The site on the glycosyltransferase 2-like domain-containing protein from Bifidobacterium breve posed a problem of mixed chemistry. An exposed strand offered backbone hydrogen bonds and some nonpolar surface, then ran into a polar loop where an aspartate and an arginine lay close together. An antibody Fv had to satisfy the backbone and both charges at once. All structures and effects on binding described here were computed predictions, not measurements.

Target sequence: MNVTQRQDWDTSILESISNNSTIDVSVIVPCYKVEQFVRDCIKSITEQRTSANFEILAIDDGSPDKTGIILDELAKTDSRIRVIHQDNRGLSGTRNTGIGLARGETLMFVDSDDI

Starting Fv: VH: EVKLHQSGAELVNPGASVKISCKAPGYTLDISYFEWVKQRPGHGLEWIGEIQTDKGITNYNEKFKDKATFTADTSSNTAYMQLSSLTSDDSAVYYCAKNQAKYWGQGTTVTVSS VL: DIELTQSPSSMYASLGERVTITCKASQDVDDNLNWFQQKPGKSPKTLIYHADELADGVPSRFSGSGSGQDYSLIISSLEFEDMGIYYCLQAEELPYTFGGGTKLELK

Predicted complex (target, then binder):
């Protein structure tokens, strides 16, 4: 899991302690053809025990399978999940989408096939 | 399967401009990209650039940045490429494409009269 | 810009032969390498995506291999409809770039 400071890259891993209403962490989850794994991946993130305010930026990279549908279902049950559907750009292109849309002060990257 | 439909062939005078359209069918994505490719007779393929339709962000191949201008109409899922200051070197078939050139339009032939 | 060098630039082959076309990148493209077939008067048709993923509707006699800077398109048993020009494309780094093409002709 990679942690990256938005806008001004410090490369340091940050442990966020925040009580304001802004997003502390954006968890960027690139998703492509992971219908078998994506539910468990997102669940592992939503079940994190943390005081940080975070968003899950799940980016469906033009998946031909049910990945995008599953993401939309999950977002209906948890307002922290923000789903983006895009034309396929590959892993690096999808990560760039996440960086450009992230609202958090710190960025984290999670592989969608990690359980 | 994504089927891209391009506007018809153009015969134009040197120094003029031309605008080519490319319509993608069906659904709306949050972020969509349209790419443009040039092919001259007897030459290979050249990637001109792309437009990201949600914010109109463009990425031009440096070779074409003073030649091509991209726009898009998200409500109609249509992208446009304008070619300016046309010369005989601009006579080519122009393709639109999506998903890193995975899907291709039928091509638009532009002929610049001499 | 990343340069792609295709080899050979043209070739003749007989029906049923195994054909190999190569694409060498000037730097690592991390498997972001696609293969296309173009027949006269037609748009390019995608054969292989992401180095080795066969596109939908493409016959299984086509395959892709390679990594890093060195990639190959393989036709296991050449058929008449396989004649045309083959191109590689790298999509690792903007601007995307094509190889120069390989013209495949029946012997």
């Amino acid at each position: 899991m990679n942690v990256t400071q938005r806008q001004d890259w410090d490369t340091s891993i940050l442990e966020s302690i925040s009580n304001n209403s802004t997003i502390d962490v954006s968890v960027i989850v690139p998703c492509y053809k992971v219908e078998q794994f994506v539910r468990d991946c997102i669940k592992s993130i939503t079940e994190q025990r943390t005081s940080a305010n975070f968003e899950i930026l799940a980016i469906d990279d033009g998946s031909p399978d049910k990945t995008g549908i599953i993401l939309d279902e999950l977002a209906k049950t948890d307002s922290r999940i923000r789903v983006i559907h895009q034309d396929n750009r590959g892993l690096s292109g999808t990560r760039n989408t996440g960086i450009g849309l992230a609202r958090g002060e710190t960025l984290m990257f999670v592989d969608s096939d990690d359980i | 399967e994504v089927k891209l439909h391009q506007s018809g062939a153009e015969l134009v005078n040197p120094g003029a401009s031309v605008k080519i359209s490319c319509k993608a069918p069906g659904y709306t994505l949050d972020i969509s990209y349209f790419e443009w490719v040039k092919q001259r007779p007897g030459h290979g393929l050249e990637w001109i650039g792309e437009i990201q339709t949600d914010k109109g962000i463009t990425n031009y191949n440096e070779k074409f940045k003073d030649k091509a201008t991209f726009t898009a109409d998200t409500s109609s899922n249509t992208a446009y490429m304008q070619l300016s200051s046309l010369t005989s070197d601009d006579s080519a078939v122009y393709y639109c494409a999506k998903n890193q050139a995975k899907y291709w339009g039928q091509g638009t032939t532009v002929t610049v009269s001499s | 810009d990343i340069e792609l060098t295709q080899s050979p630039s043209s070739m003749y082959a007989s029906l049923g032969e195994r054909v190999t076309i190569t694409c060498k990148a000037s730097q690592d493209v991390d498997d972001n390498l696609n293969w296309f077939q173009q027949k006269p008067g037609k748009s390019p048709k995608t054969l292989i995506y992401h180095a080795d993923e066969l596109a939908d509707g493409v016959p299984s006699r086509f395959s892709g291999s390679g990594s890093g800077q060195d990639y190959s398109l393989i036709i296991s048993s050449l058929e008449f409809e396989d004649m045309g020009i083959y191109y590689c494309l790298q999509a690792e780094e903007l601007p995307y770039t094509f190889g120069g093409g390989t013209k495949l002709e029946l012997k």

Residues were numbered sequentially along each chain, rather than by an antibody scheme, with HC denoting the heavy chain and LC the light chain. In the starting model, HC D30 and I31 paired with the backbone of target H85 and D87. HC K98 formed a salt bridge with target D87, and HC E50 formed one with target R89.

The first mutant changed HC K to Q at position 98 and Q to E at position 100, and scored far below the starting design. K98 had countered the charge of target D87, while Q100 had lain against target R89 and hydrogen bonded to its backbone. No reliable pose emerged. Removing a cation and adding an anion near the aspartate was plausibly unfavorable.

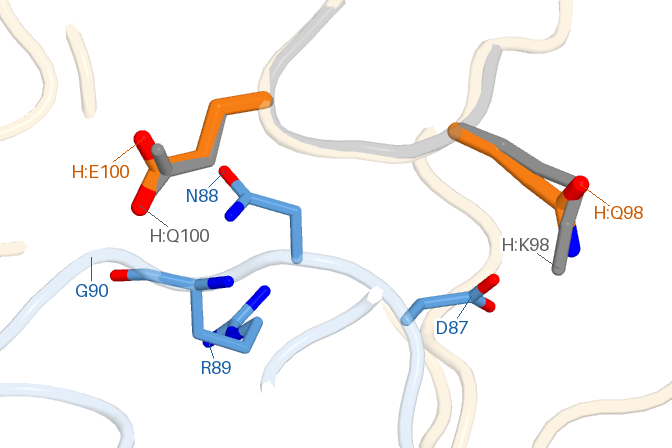
HC K to Q at 98 and Q to E at 100 are overlaid on the earlier pose near target D87 and R89, with old side chains gray, new ones orange and target residues blue. Each close-up shows one of several predicted models, with close polar atoms joined by dashes; the text follows the consensus of the predictions, so the two can differ.

With HC I to L at position 31 and Y to N at position 33, the modelled interface deteriorated sharply. I31 had rested on target I84 and Q86, and Y33 on target R89. The mutant could not be placed with confidence, perhaps because leucine favors extended backbone less than isoleucine does and asparagine offers arginine no aromatic face.

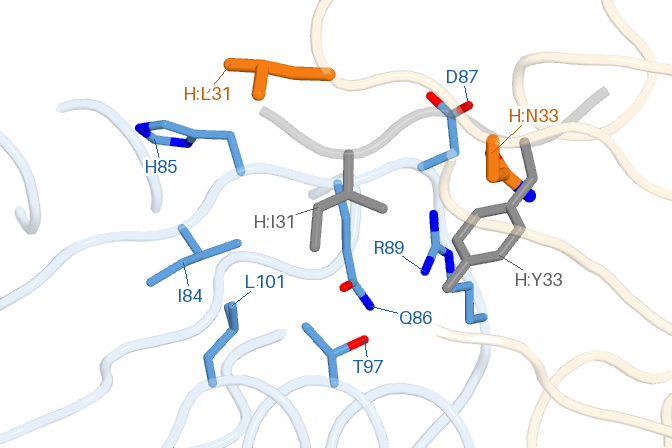
HC I to L at 31 and Y to N at 33 are shown with target I84, Q86 and R89.

Combining HC D to Y at position 30 with LC E to Q at position 92 gave a mutant that scored far below the start. D30 had touched target I84 and bonded to the backbone of target H85, whereas E92 only grazed target S92. The HC substitution was the likelier cause, although the uncertain pose left this open.

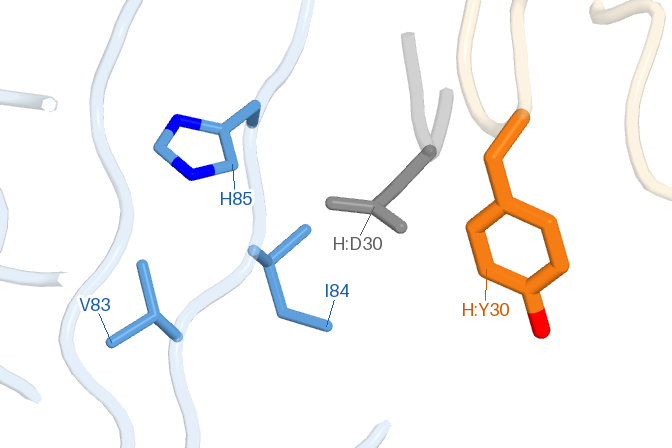
HC D to Y at 30 is overlaid on the earlier pose beside target V83, I84 and H85.

The next mutant carried HC I to K at position 31 and Y to F at position 33, with LC E to P at position 53 and Y to F at position 96. It also scored far lower, without a dependable pose. Both LC residues had been peripheral, but lysine put a charge where I31 had met the nonpolar target I84.

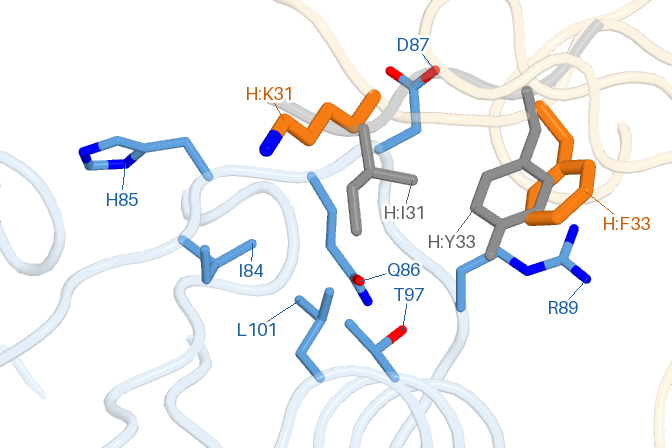
HC I to K at 31 and Y to F at 33 are overlaid on the earlier pose near target I84, Q86 and R89.

Substituting HC I to P at position 31, Y to F at position 33, E to P at position 50 and Q to R at position 100 made the modelled interface much worse. No convincing complex was predicted. Proline lacks the amide hydrogen used in strand pairing, and replacing E50 removed the acid facing target R89; either could have sufficed.

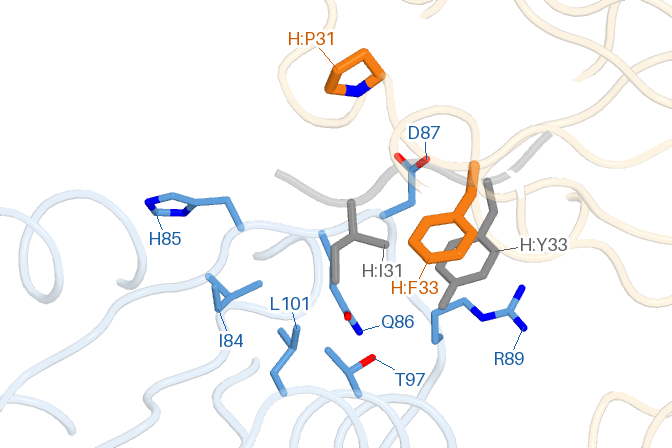
HC I to P at 31 and Y to F at 33 are overlaid on the earlier pose near target H85, D87 and R89.

A mutant with HC L to F at position 29 and D to E at position 30 scored below the start. F29 kept the leucine's contacts with target H85, Q86 and D87 and also reached target G62. E30 preserved the hydrogen bonds to target H85 but shifted its packing from target I84 to H85. Longer side chains evidently fitted here without a net benefit.

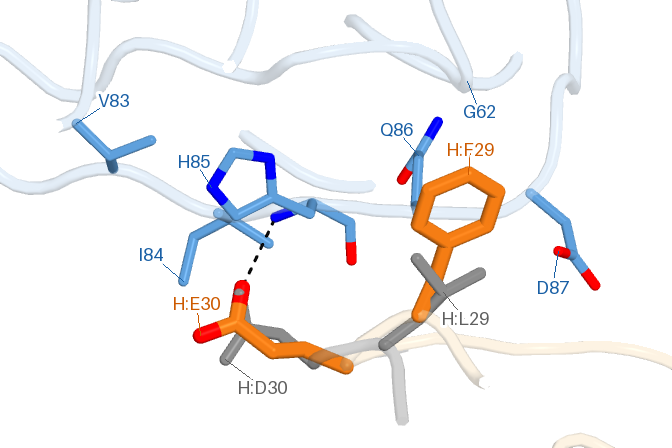
HC L to F at 29 and D to E at 30 are shown with target G62, I84 and H85.

After HC S to W at position 32 and Q to L at position 100, the modelled interface deteriorated severely and the pose became unreliable. S32 had only brushed target D87, so tryptophan may have crowded that loop. Leucine also could not reproduce the side-chain hydrogen bond from Q100 to the backbone of target R89.

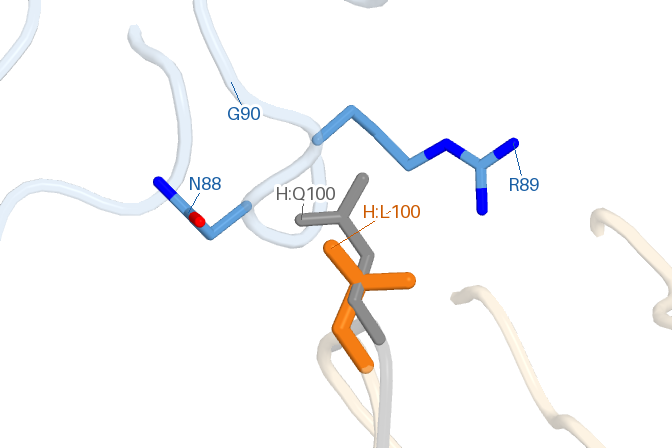
HC Q to L at 100 is overlaid on the earlier pose beside target N88, R89 and G90.

HC L to Y at position 29, E to Q at position 50 and N to F at position 99, together with LC Y to R at position 49, scored far below the start. The mutant had no settled placement. It neutralized the salt-bridge partner of target R89 and put a ring where N99 had fitted against target D87 and N88, both possible liabilities.

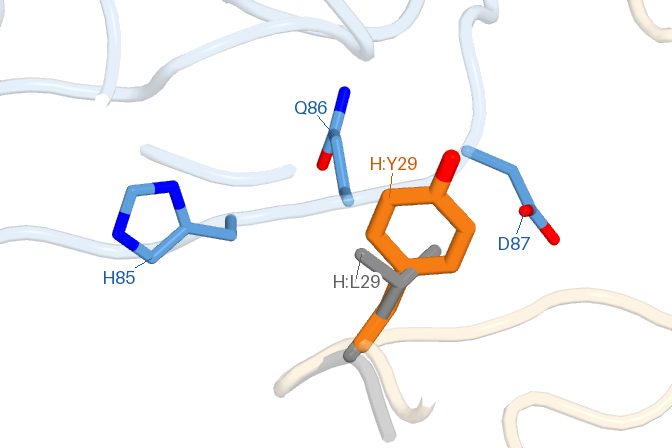
HC L to Y at 29 is shown with target H85, Q86 and D87.

Another mutant joined HC L to V at position 29, D to G at position 30 and S to T at position 32 with LC Y to W at position 49. Its modelled interface deteriorated greatly, leaving no trustworthy pose. Glycine removed the side chain that had met target I84 and may have loosened the segment paired with target H85.

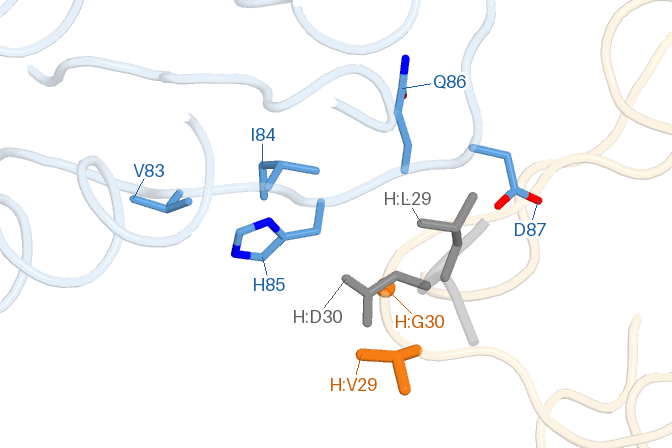
HC L to V at 29 and D to G at 30 are shown along target V83 to D87.

Pairing HC D to Y at position 30 with LC Y to F at position 49 scored far below the start, again without a credible pose. LC Y49 had made no persistent target contact, which strengthened the suspicion that a ring at HC 30 suited the target strand poorly.

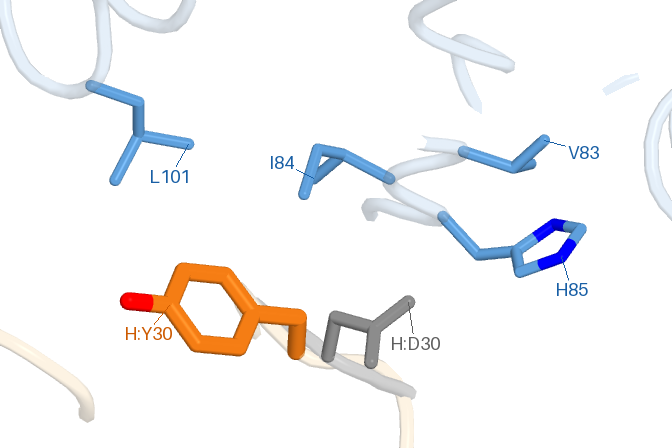
HC D to Y at 30 is shown with target V83, I84, H85 and L101.

With HC D to Y at position 30, Y to D at position 33 and N to Y at position 99, plus LC E to N at position 92, the modelled interface was far poorer. The placement was uncertain. Besides adding bulk beside target I84 and N88, the mutant exchanged the ring on target R89 for an acid that might have repelled target D87.

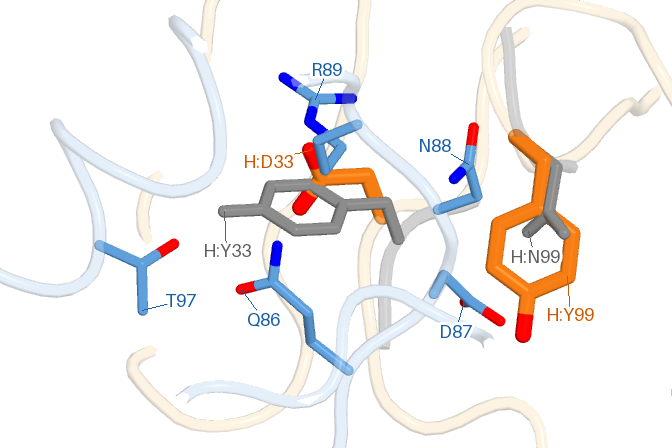
HC Y to D at 33 and N to Y at 99 are overlaid on the earlier pose near target D87, N88 and R89.

The mutant with HC L to V at position 29 and LC L to Y at position 94 scored above the start. V29 stayed against target H85 and Q86 but no longer met D87. LC L94 had lacked a stable contact, whereas Y94 hydrogen bonded to target R89. That added polar partner was a plausible source of the gain, though it was not tested alone. Both substitutions were carried forward in the best design so far.

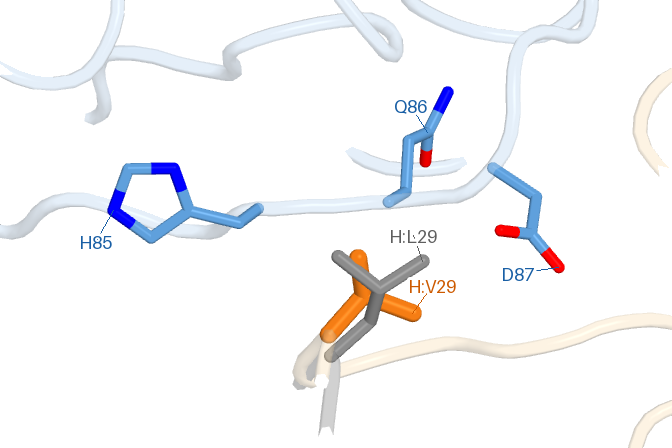
HC L to V at 29 is shown with target H85, Q86 and D87.

On that background, HC D to Y at position 30 and I to R at position 31 scored far below the best design so far. Both residues paired with the target strand were replaced, and no reliable pose remained. Like lysine, arginine probably made a poor neighbor for target I84.

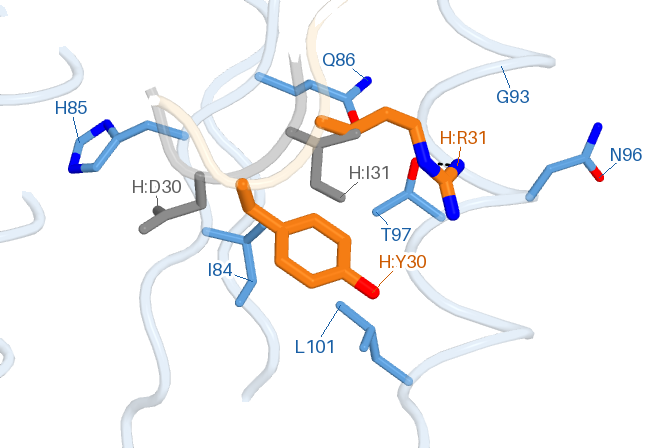
HC D to Y at 30 and I to R at 31 are shown with target I84, H85, Q86, T97 and L101.

Changing HC Q to R at position 100 and K to Q at position 102 improved the modelled interface. Q100 had by then only lain against target R89. R100 kept that contact, and also touched and hydrogen bonded to target N88, presumably through its longer reach. Position 102 made no lasting contact in either form. Both substitutions were retained, suggesting that R100 had not been the main problem in the proline-containing mutant.

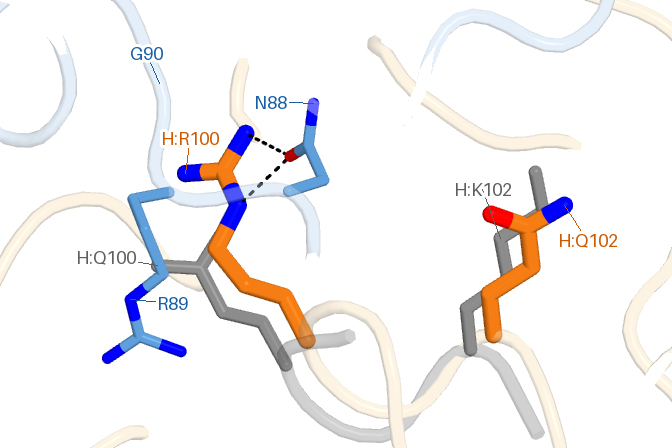
HC Q to R at 100 and K to Q at 102 are shown with target N88, R89 and G90.

HC D to Q at position 30, I to Y at position 31 and E to Q at position 35, with LC Y to W at position 96, scored far below the best design so far. Q30 kept the aspartate's contacts. Y31 reached target T97 and L101 but lost the backbone bond to target H85, and HC S32 lost a hydrogen bond it had acquired to target D87. Faint contacts from HC 35 and LC 96 to target R89 disappeared, while HC R100 gained a bond to that residue's backbone. The extra packing apparently did not compensate for disturbed strand pairing.

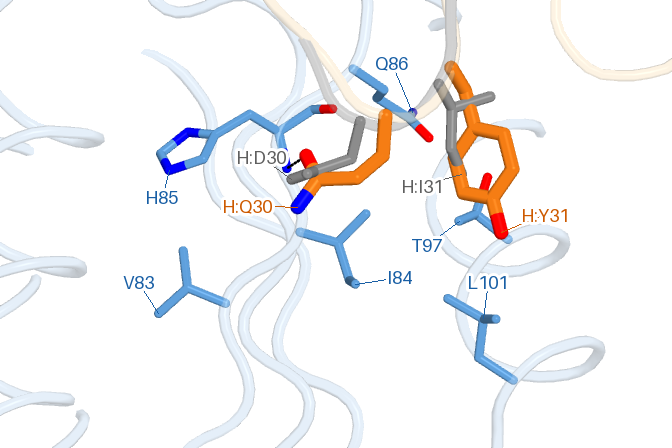
HC D to Q at 30 and I to Y at 31 are shown with target I84, H85, T97 and L101.

A mutant with HC N to A at position 99 and A to V at position 101, plus LC D to G at position 30 and N to D at position 32, scored above the best design so far. N99 had touched target N88 and bonded to its backbone, whereas A99 only skimmed target D87 and N88. HC R100 gained a bond to that backbone while losing its packing on N88. The other substituted positions made no sustained target contact, and the contacts did not clearly explain the gain. All four substitutions were kept.

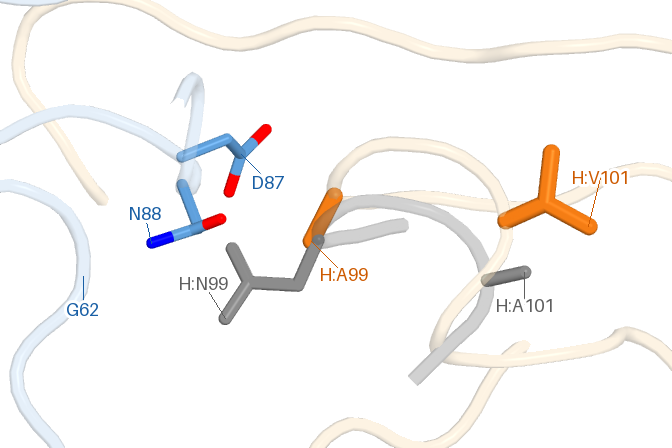
HC N to A at 99 and A to V at 101 are shown with target G62, D87 and N88.

This mutant was the best overall, with a confidently predicted interface that scored far above the start.

Final Fv: VH: EVKLHQSGAELVNPGASVKISCKAPGYTVDISYFEWVKQRPGHGLEWIGEIQTDKGITNYNEKFKDKATFTADTSSNTAYMQLSSLTSDDSAVYYCAKARVQYWGQGTTVTVSS VL: DIELTQSPSSMYASLGERVTITCKASQDVGDDLNWFQQKPGKSPKTLIYHADELADGVPSRFSGSGSGQDYSLIISSLEFEDMGIYYCLQAEEYPYTFGGGTKLELK

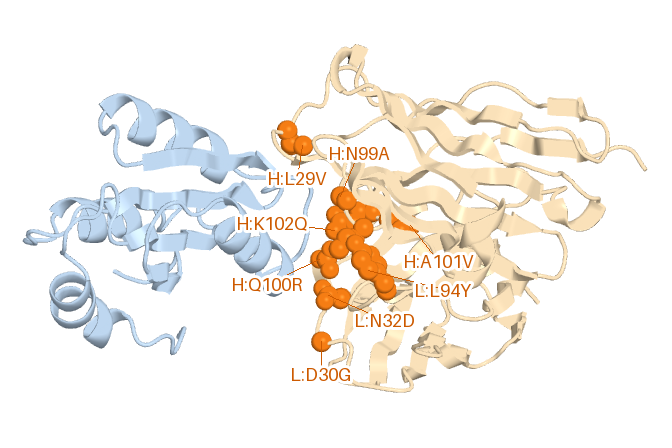
The final complex is shown with the target pale blue, the binder pale orange and side chains that differ from the start as orange spheres.

For this target, the predictions favored an intact strand pairing with target H85 and D87, supported by compact HC V29 and D30 and branched, nonpolar HC I31. Target D87 was best served by the positive charge of HC K98 and hydrogen bonds from HC Y27, S32 and the backbone of Y33. Target R89 was met by acidic HC E50, aromatic HC Y33 and the hydroxyl of LC Y94. At target N88, the favored arrangement was a long hydrogen-bond donor at HC 100 beside a small residue at HC 99. LC H50 and E53 completed the interface at target Y32, with H50 also bonding to target N88 and E53 pairing with target K33.

The predictions disfavored mutants that replaced HC D30, I31 or Y33, removed either HC salt bridge, or placed rings at HC 29, 32 or 99. Because every mutant combined substitutions, these preferences remained inferences rather than isolated effects.